# An antibody Fv against a putative transcriptional regulator

Target, a putative transcriptional regulator from Burkholderiaceae (possibly one domain of it): MKSAKQLIDELCADGFTQARIAELAEVTQATISRMQAGVSEGRAGTLRKLFEIHQQHFGDKTAEQVAA

Starting Fv: VH: QVQLQESGPGLVKPSETLSLTCTVSGGSINNILYRWGWIRQPPGKGLEWIGSINHRGRTKYNPSLKSRVTISVDTSKNQFSLKMNSMTAADTAVYYCARVTRTEDKNAGQDGPDAFDYWGQGTLVTVSS VL: QSALTQPPSVSGAPGQRVAISCTGSSANIGAGNYVHWYQQLPRTAPKLLIYGNKPGNSGVPDRFSGSQSGTSASLVITGLQPEDEADYFCQSYDNRTGQLVFGTGTKVTVL

The site combined helical target residues (A13, D14, R20, E23, L24, K49, E52, I53, Q56, H57) with loop residues (G15, F16, T17, E26). The binder's heavy and light chains are labelled HC and LC, each numbered sequentially, and residues without a chain label belong to the target.

All structures and binding effects here are model predictions, and experiments might show otherwise. Each candidate was compared with its parent, the best design up to that point.

## 1. HC positions 32 and 58

Changing I to L at position 32 (CDR-H1) and R to Y at position 58 (CDR-H2) was predicted to destabilize the complex. HC I32 had rested against K49, E52 and I53, while HC R58 formed a salt bridge with E26. Tyrosine cannot supply that charge, but the candidate could not be placed reliably, leaving the cause uncertain.

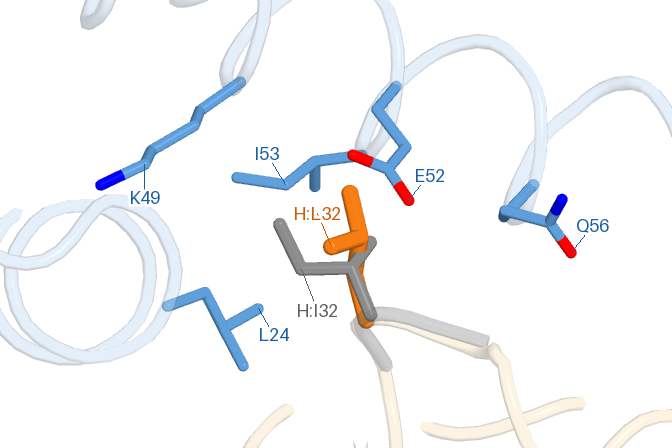
I to L at HC position 32, overlaid on the parent's pose near K49, E52 and I53, with the old side chain gray, the new orange and target residues blue. Only one of the repeated predictions is pictured each time, with dashes for its possible hydrogen bonds; the text goes by what most predictions agree on, which may be fewer bonds.

## 2. HC positions 33 and 56

With L to I at position 33 (CDR-H1) and R to W at position 56 (CDR-H2), predicted affinity fell. HC L33 had nestled among F16, I53, Q56 and H57, and HC R56 had paired with E26. Earlier branching at 33 or a bulky indole at 56 may have fitted poorly, but no dependable structure emerged.

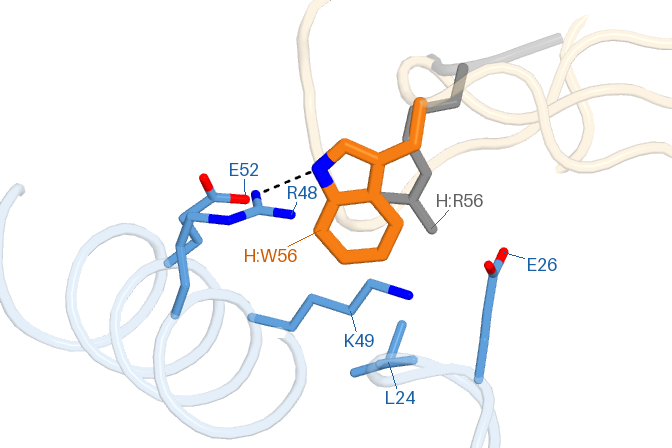
R to W at HC position 56, with L24, E26, R48, K49 and E52.

## 3. HC positions 32 and 54

The candidate with I to N at position 32 and N to L at position 54 (CDR-H2) was predicted to bind worse. Its binding mode was unresolved. The edits put an amide where isoleucine had met I53, and a hydrocarbon where asparagine had grazed E26, so either could have mismatched its surroundings.

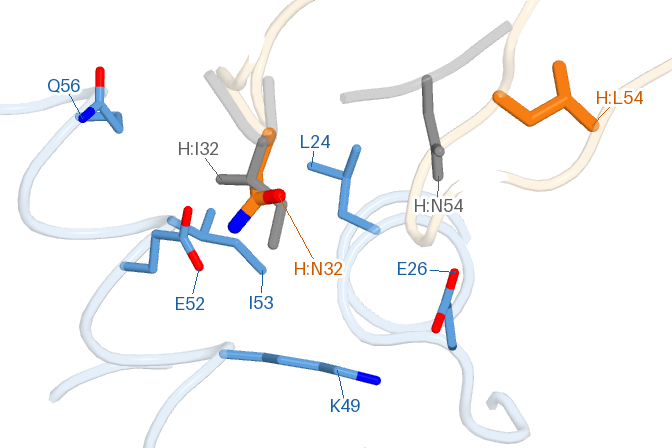
I to N at HC position 32 and N to L at HC position 54, overlaid on the parent's pose near E26, K49, E52 and I53.

## 4. HC position 54

On its own, N to Y at position 54 gave weaker predicted binding. HC N54 had only brushed E26, yet its replacement left the model unsure of the complex. A lightly contacting position may still lack room for a ring.

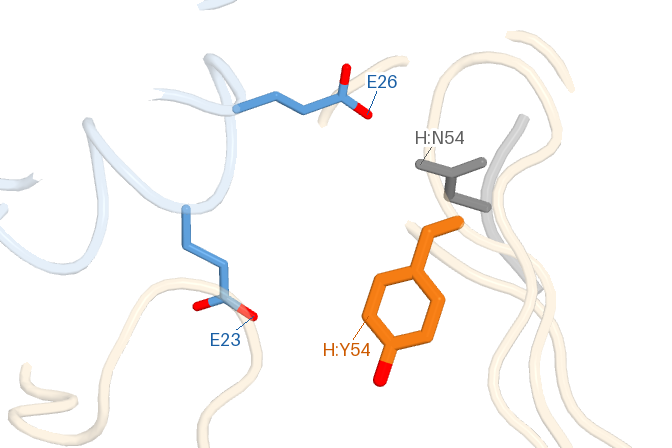
N to Y at HC position 54, with E23 and E26.

## 5. HC positions 33 and 102

Predicted affinity was lower after L to M at position 33 and R to T at position 102 (CDR-H3). HC R102 had lain along R20 and formed a salt bridge with E23. Threonine lacks that reach and charge, and methionine is more flexible than the leucine beside I53. No trustworthy geometry was available to weigh these explanations.

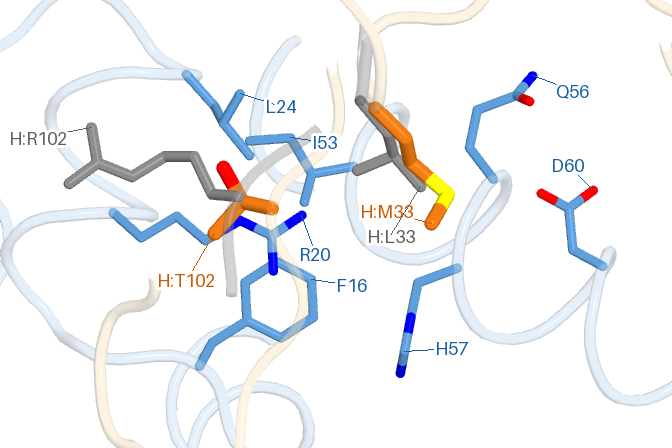
L to M at HC position 33 and R to T at HC position 102, overlaid on the parent's pose near F16, R20, I53 and H57.

## 6. HC position 56

The single edit R to Y at position 56 was predicted to stabilize the complex. Arginine had paired with E26, but at the price of sitting near the positive K49. Tyrosine lay against K49 and hydrogen-bonded to E52. Relieved repulsion and new packing probably outweighed losing the salt bridge and a hydrogen bond from HC D111 to T17. This candidate became the parent.

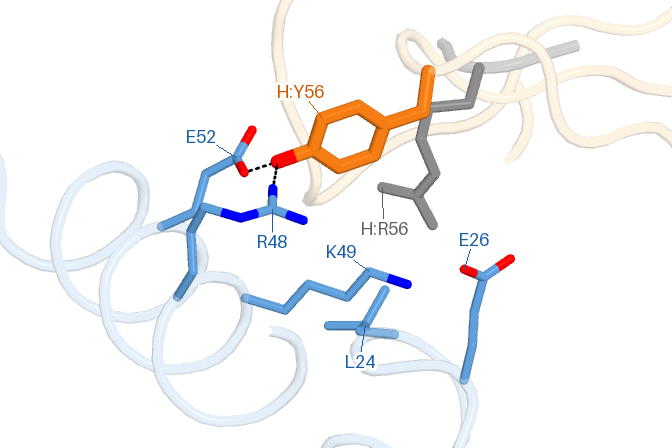
R to Y at HC position 56, with L24, E26, R48, K49 and E52.

## 7. HC positions 30 and 102

Predicted binding was weaker with N to K at position 30 (CDR-H1) and R to P at position 102. HC K30 gave up asparagine's glancing contact with Q56. HC P102 touched R20 but lost arginine's backbone hydrogen bond to it, along with the packing and salt bridge at E23. Proline has neither a backbone NH nor a charge, which may explain the decline. Elsewhere, HC D111 regained its bond to T17, while HC H55 lost one to E52.

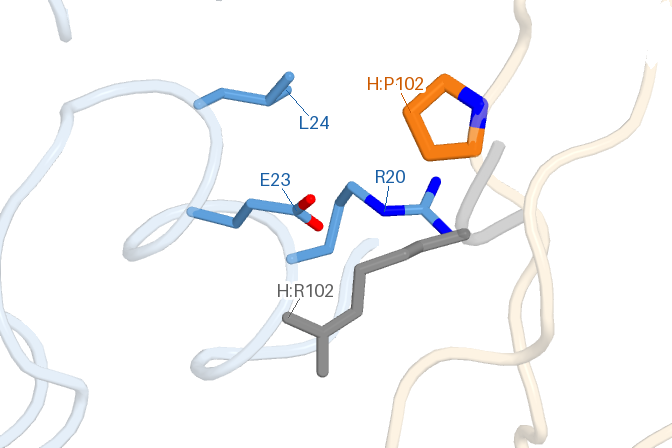
R to P at HC position 102, with R20, E23 and L24.

## 8. HC position 33

Changing L to E at position 33 made predicted affinity fall sharply. No credible arrangement was found, but the edit stood alone. Leucine had been tucked among F16, I53, Q56 and H57, where a carboxylate would probably shed water without adequate compensation.

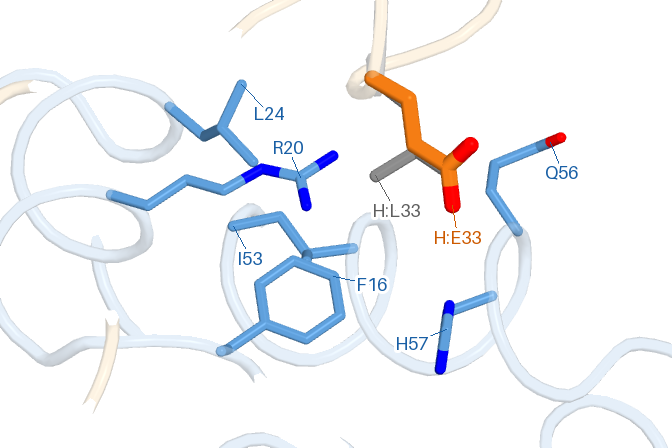
L to E at HC position 33, overlaid on the parent's pose among F16, I53, Q56 and H57.

## 9. HC positions 32 and 60

Together, I to V at position 32 and K to G at position 60 (CDR-H2) were predicted to destabilize the complex greatly. Valine offers less surface to K49, E52 and I53, and glycine cannot reproduce lysine's salt bridge with E23. With the pose uncertain, neither loss could be singled out.

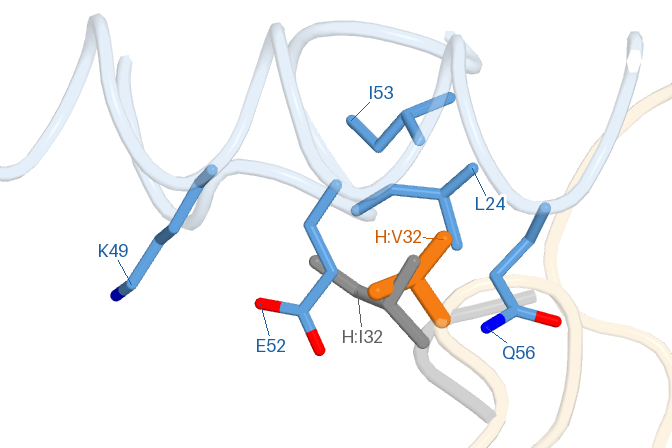
I to V at HC position 32, overlaid on the parent's pose near K49, E52 and I53.

## 10. HC positions 54 and 103

The pair N to D at position 54 and T to D at position 103 (CDR-H3) was predicted to bind far worse. The original residues had just reached E26 and R20, respectively. Repulsion between HC D54 and E26 is plausible, although the model settled on no structure that could confirm it.

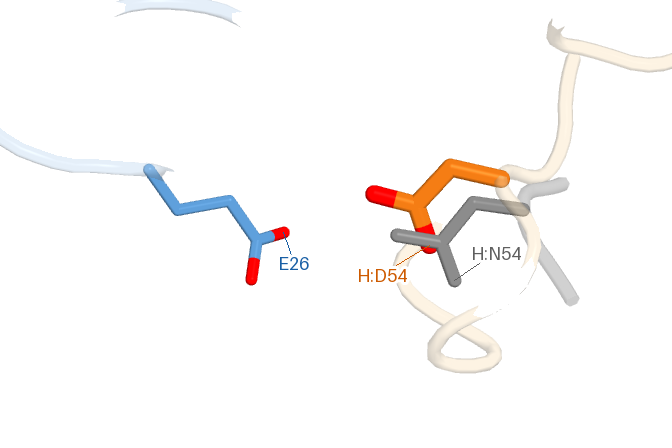
N to D at HC position 54, overlaid on the parent's pose beside E26.

## 11. HC positions 32 and 33

Predicted affinity was much lower with I to L at position 32 and L to V at position 33, and the interface could not be modelled with assurance. Both original side chains had met I53. The replacements preserved hydrophobicity, suggesting that shape and reach also mattered.

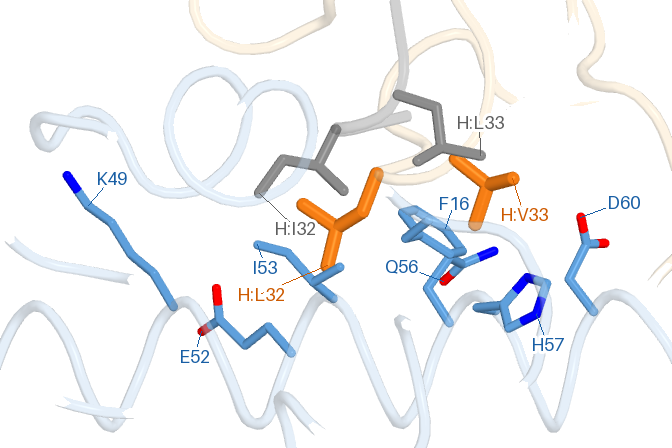
I to L at HC position 32 and L to V at HC position 33, with F16, K49, I53 and H57.

## 12. HC position 35 and LC position 58

With R to K at HC position 35 (CDR-H1) and S to Q at LC position 58 (CDR-L2), predicted affinity rose. Lysine kept the salt bridge to E23, and LC position 58 made no lasting target contact before or after.

HC Y56 traded its E52 hydrogen bond for one to the L24 backbone and leaned against E26, while HC D111 settled against T17. The HC K60 salt bridge to E23 and the HC R102 backbone bond to R20 disappeared. These mixed shifts did not clearly explain the gain. Both edits were carried forward.

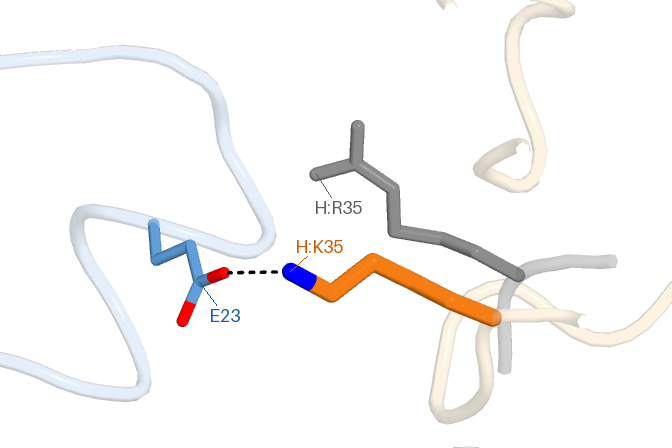
R to K at HC position 35, beside E23.

## 13. HC positions 34 and 110

The candidate with Y to H at position 34 (CDR-H1) and Q to P at position 110 (CDR-H3) was predicted to bind worse. Neither position consistently touched the target in either design. However, HC N54 lost a hydrogen bond to E26, and packing disappeared between HC R102 and E23 and between HC D111 and T17, suggesting an indirect effect on the loops.

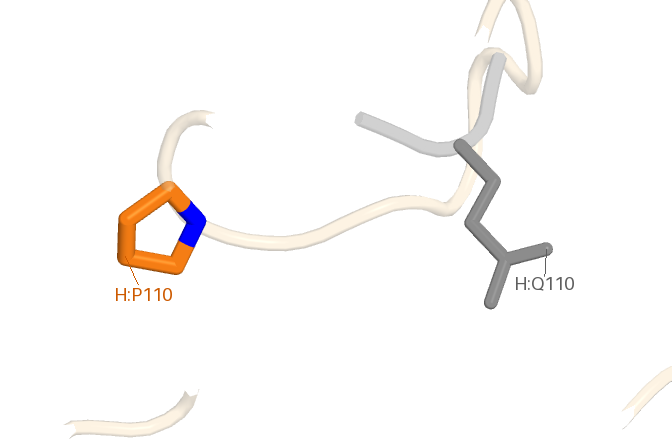
Q to P at HC position 110, with the parent overlaid on the new pose and no target residue near enough to draw.

## 14. HC positions 33 and 34

Combining L to I at position 33 with Y to H at position 34 lowered predicted affinity. HC I33 kept Q56 and H57 and made a backbone hydrogen bond to R20, but lost I53. As in candidate 13, the HC N54 bond to E26 and HC R102 packing against E23 vanished. The shared histidine may have been responsible, though it again stayed clear of the target and was never tested alone.

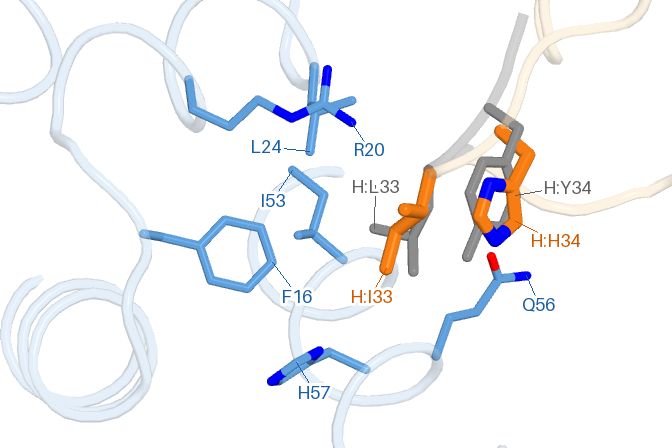
L to I at HC position 33 and Y to H at HC position 34, with R20, I53, Q56 and H57.

## 15. HC positions 55 and 102

Predicted binding was stronger after H to R at position 55 (CDR-H2) and R to F at position 102. HC R55 turned a hydrogen bond with E52 into a salt bridge. HC F102 gave up E23 and lay against F16 and R20, both good partners for an aromatic ring.

Either edit could have driven the gain. HC K35 now sat near the like-charged R20, and HC E104 near D14, while HC D114 escaped repulsion from E23. HC I32 lost packing against Q56, as did HC R58 against E26. This candidate became the parent.

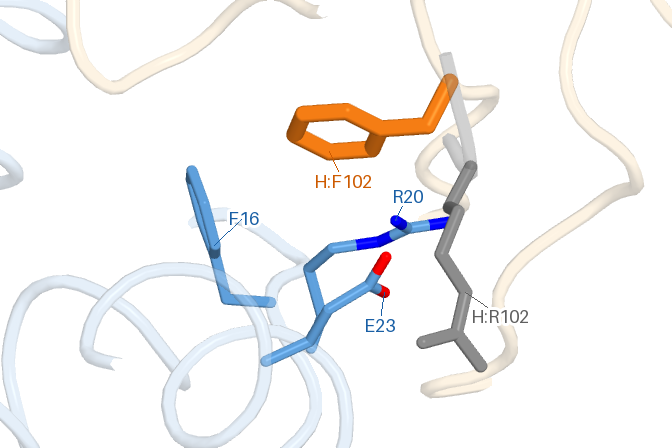
R to F at HC position 102, with F16, R20 and E23.

## 16. HC positions 104 and 110

Changing E to H at position 104 (CDR-H3) and Q to P at position 110 was predicted to stabilize the complex. Glutamate had touched G15, close to the negative D14. Histidine instead met the rings of F16 and H57, and HC F102 gained contact with L24. Position 110 only skimmed T17 before and after. Replacing repulsion with ring packing is the likelier explanation, though proline may have helped shape the loop. Both edits were kept.

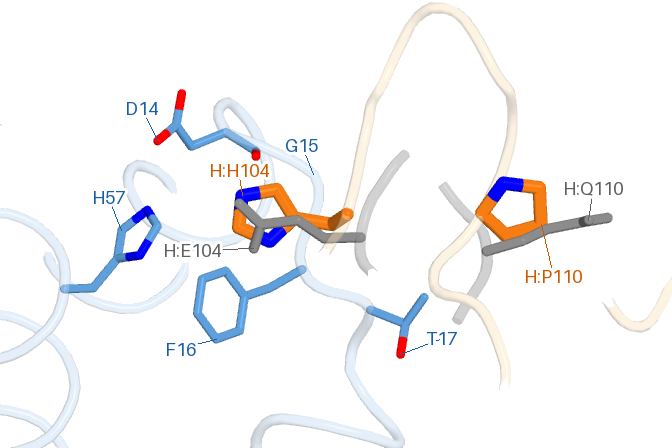
E to H at HC position 104 and Q to P at HC position 110, with D14, G15, F16, T17 and H57.

## The resulting design

Candidate 16 was the best overall, with a confidently modelled interface and far stronger predicted binding than the start. It carried HC K35, R55, Y56, F102, H104 and P110, plus LC Q58.

Final sequence: VH: QVQLQESGPGLVKPSETLSLTCTVSGGSINNILYKWGWIRQPPGKGLEWIGSINRYGRTKYNPSLKSRVTISVDTSKNQFSLKMNSMTAADTAVYYCARVTFTHDKNAGPDGPDAFDYWGQGTLVTVSS VL: QSALTQPPSVSGAPGQRVAISCTGSSANIGAGNYVHWYQQLPRTAPKLLIYGNKPGNQGVPDRFSGSQSGTSASLVITGLQPEDEADYFCQSYDNRTGQLVFGTGTKVTVL

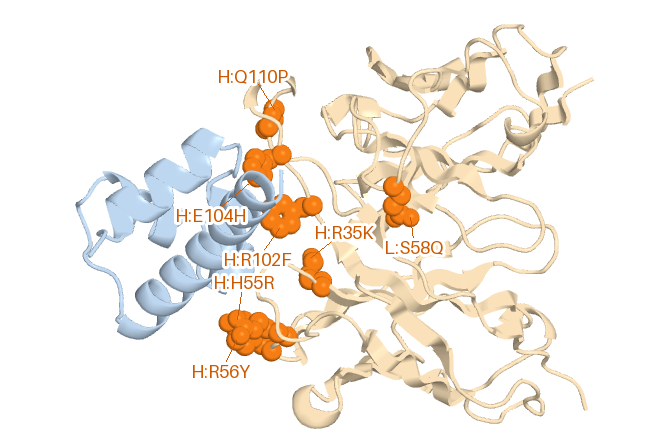
The whole complex, with the target pale blue, the binder pale orange and side chains differing from the start as orange spheres.

## What this target wants

The predictions favored a heavy-chain interface with HC I32 and L33 against I53 and its neighbours, and HC N31 hydrogen-bonded to Q56. They also favored rings: HC Y56 beside K49, HC F102 against F16, R20 and L24, and HC H104 against F16 and H57. Of these gains, only the tyrosine's was isolated.

Around this packing, the favored design matched charges, pairing HC K35 with E23, HC R55 with E52, HC R58 with E26, and HC D111 and D114 with R20. The small, neutral HC N54 hydrogen-bonded to E26.

The clearest things to avoid were an acid at HC 33 and a bulky ring at HC 54. Less certainly, the predictions argued against reshaping HC I32 or L33, replacing HC Y34 with histidine, shortening HC 102, or placing like charges beside K49, E26 or D14.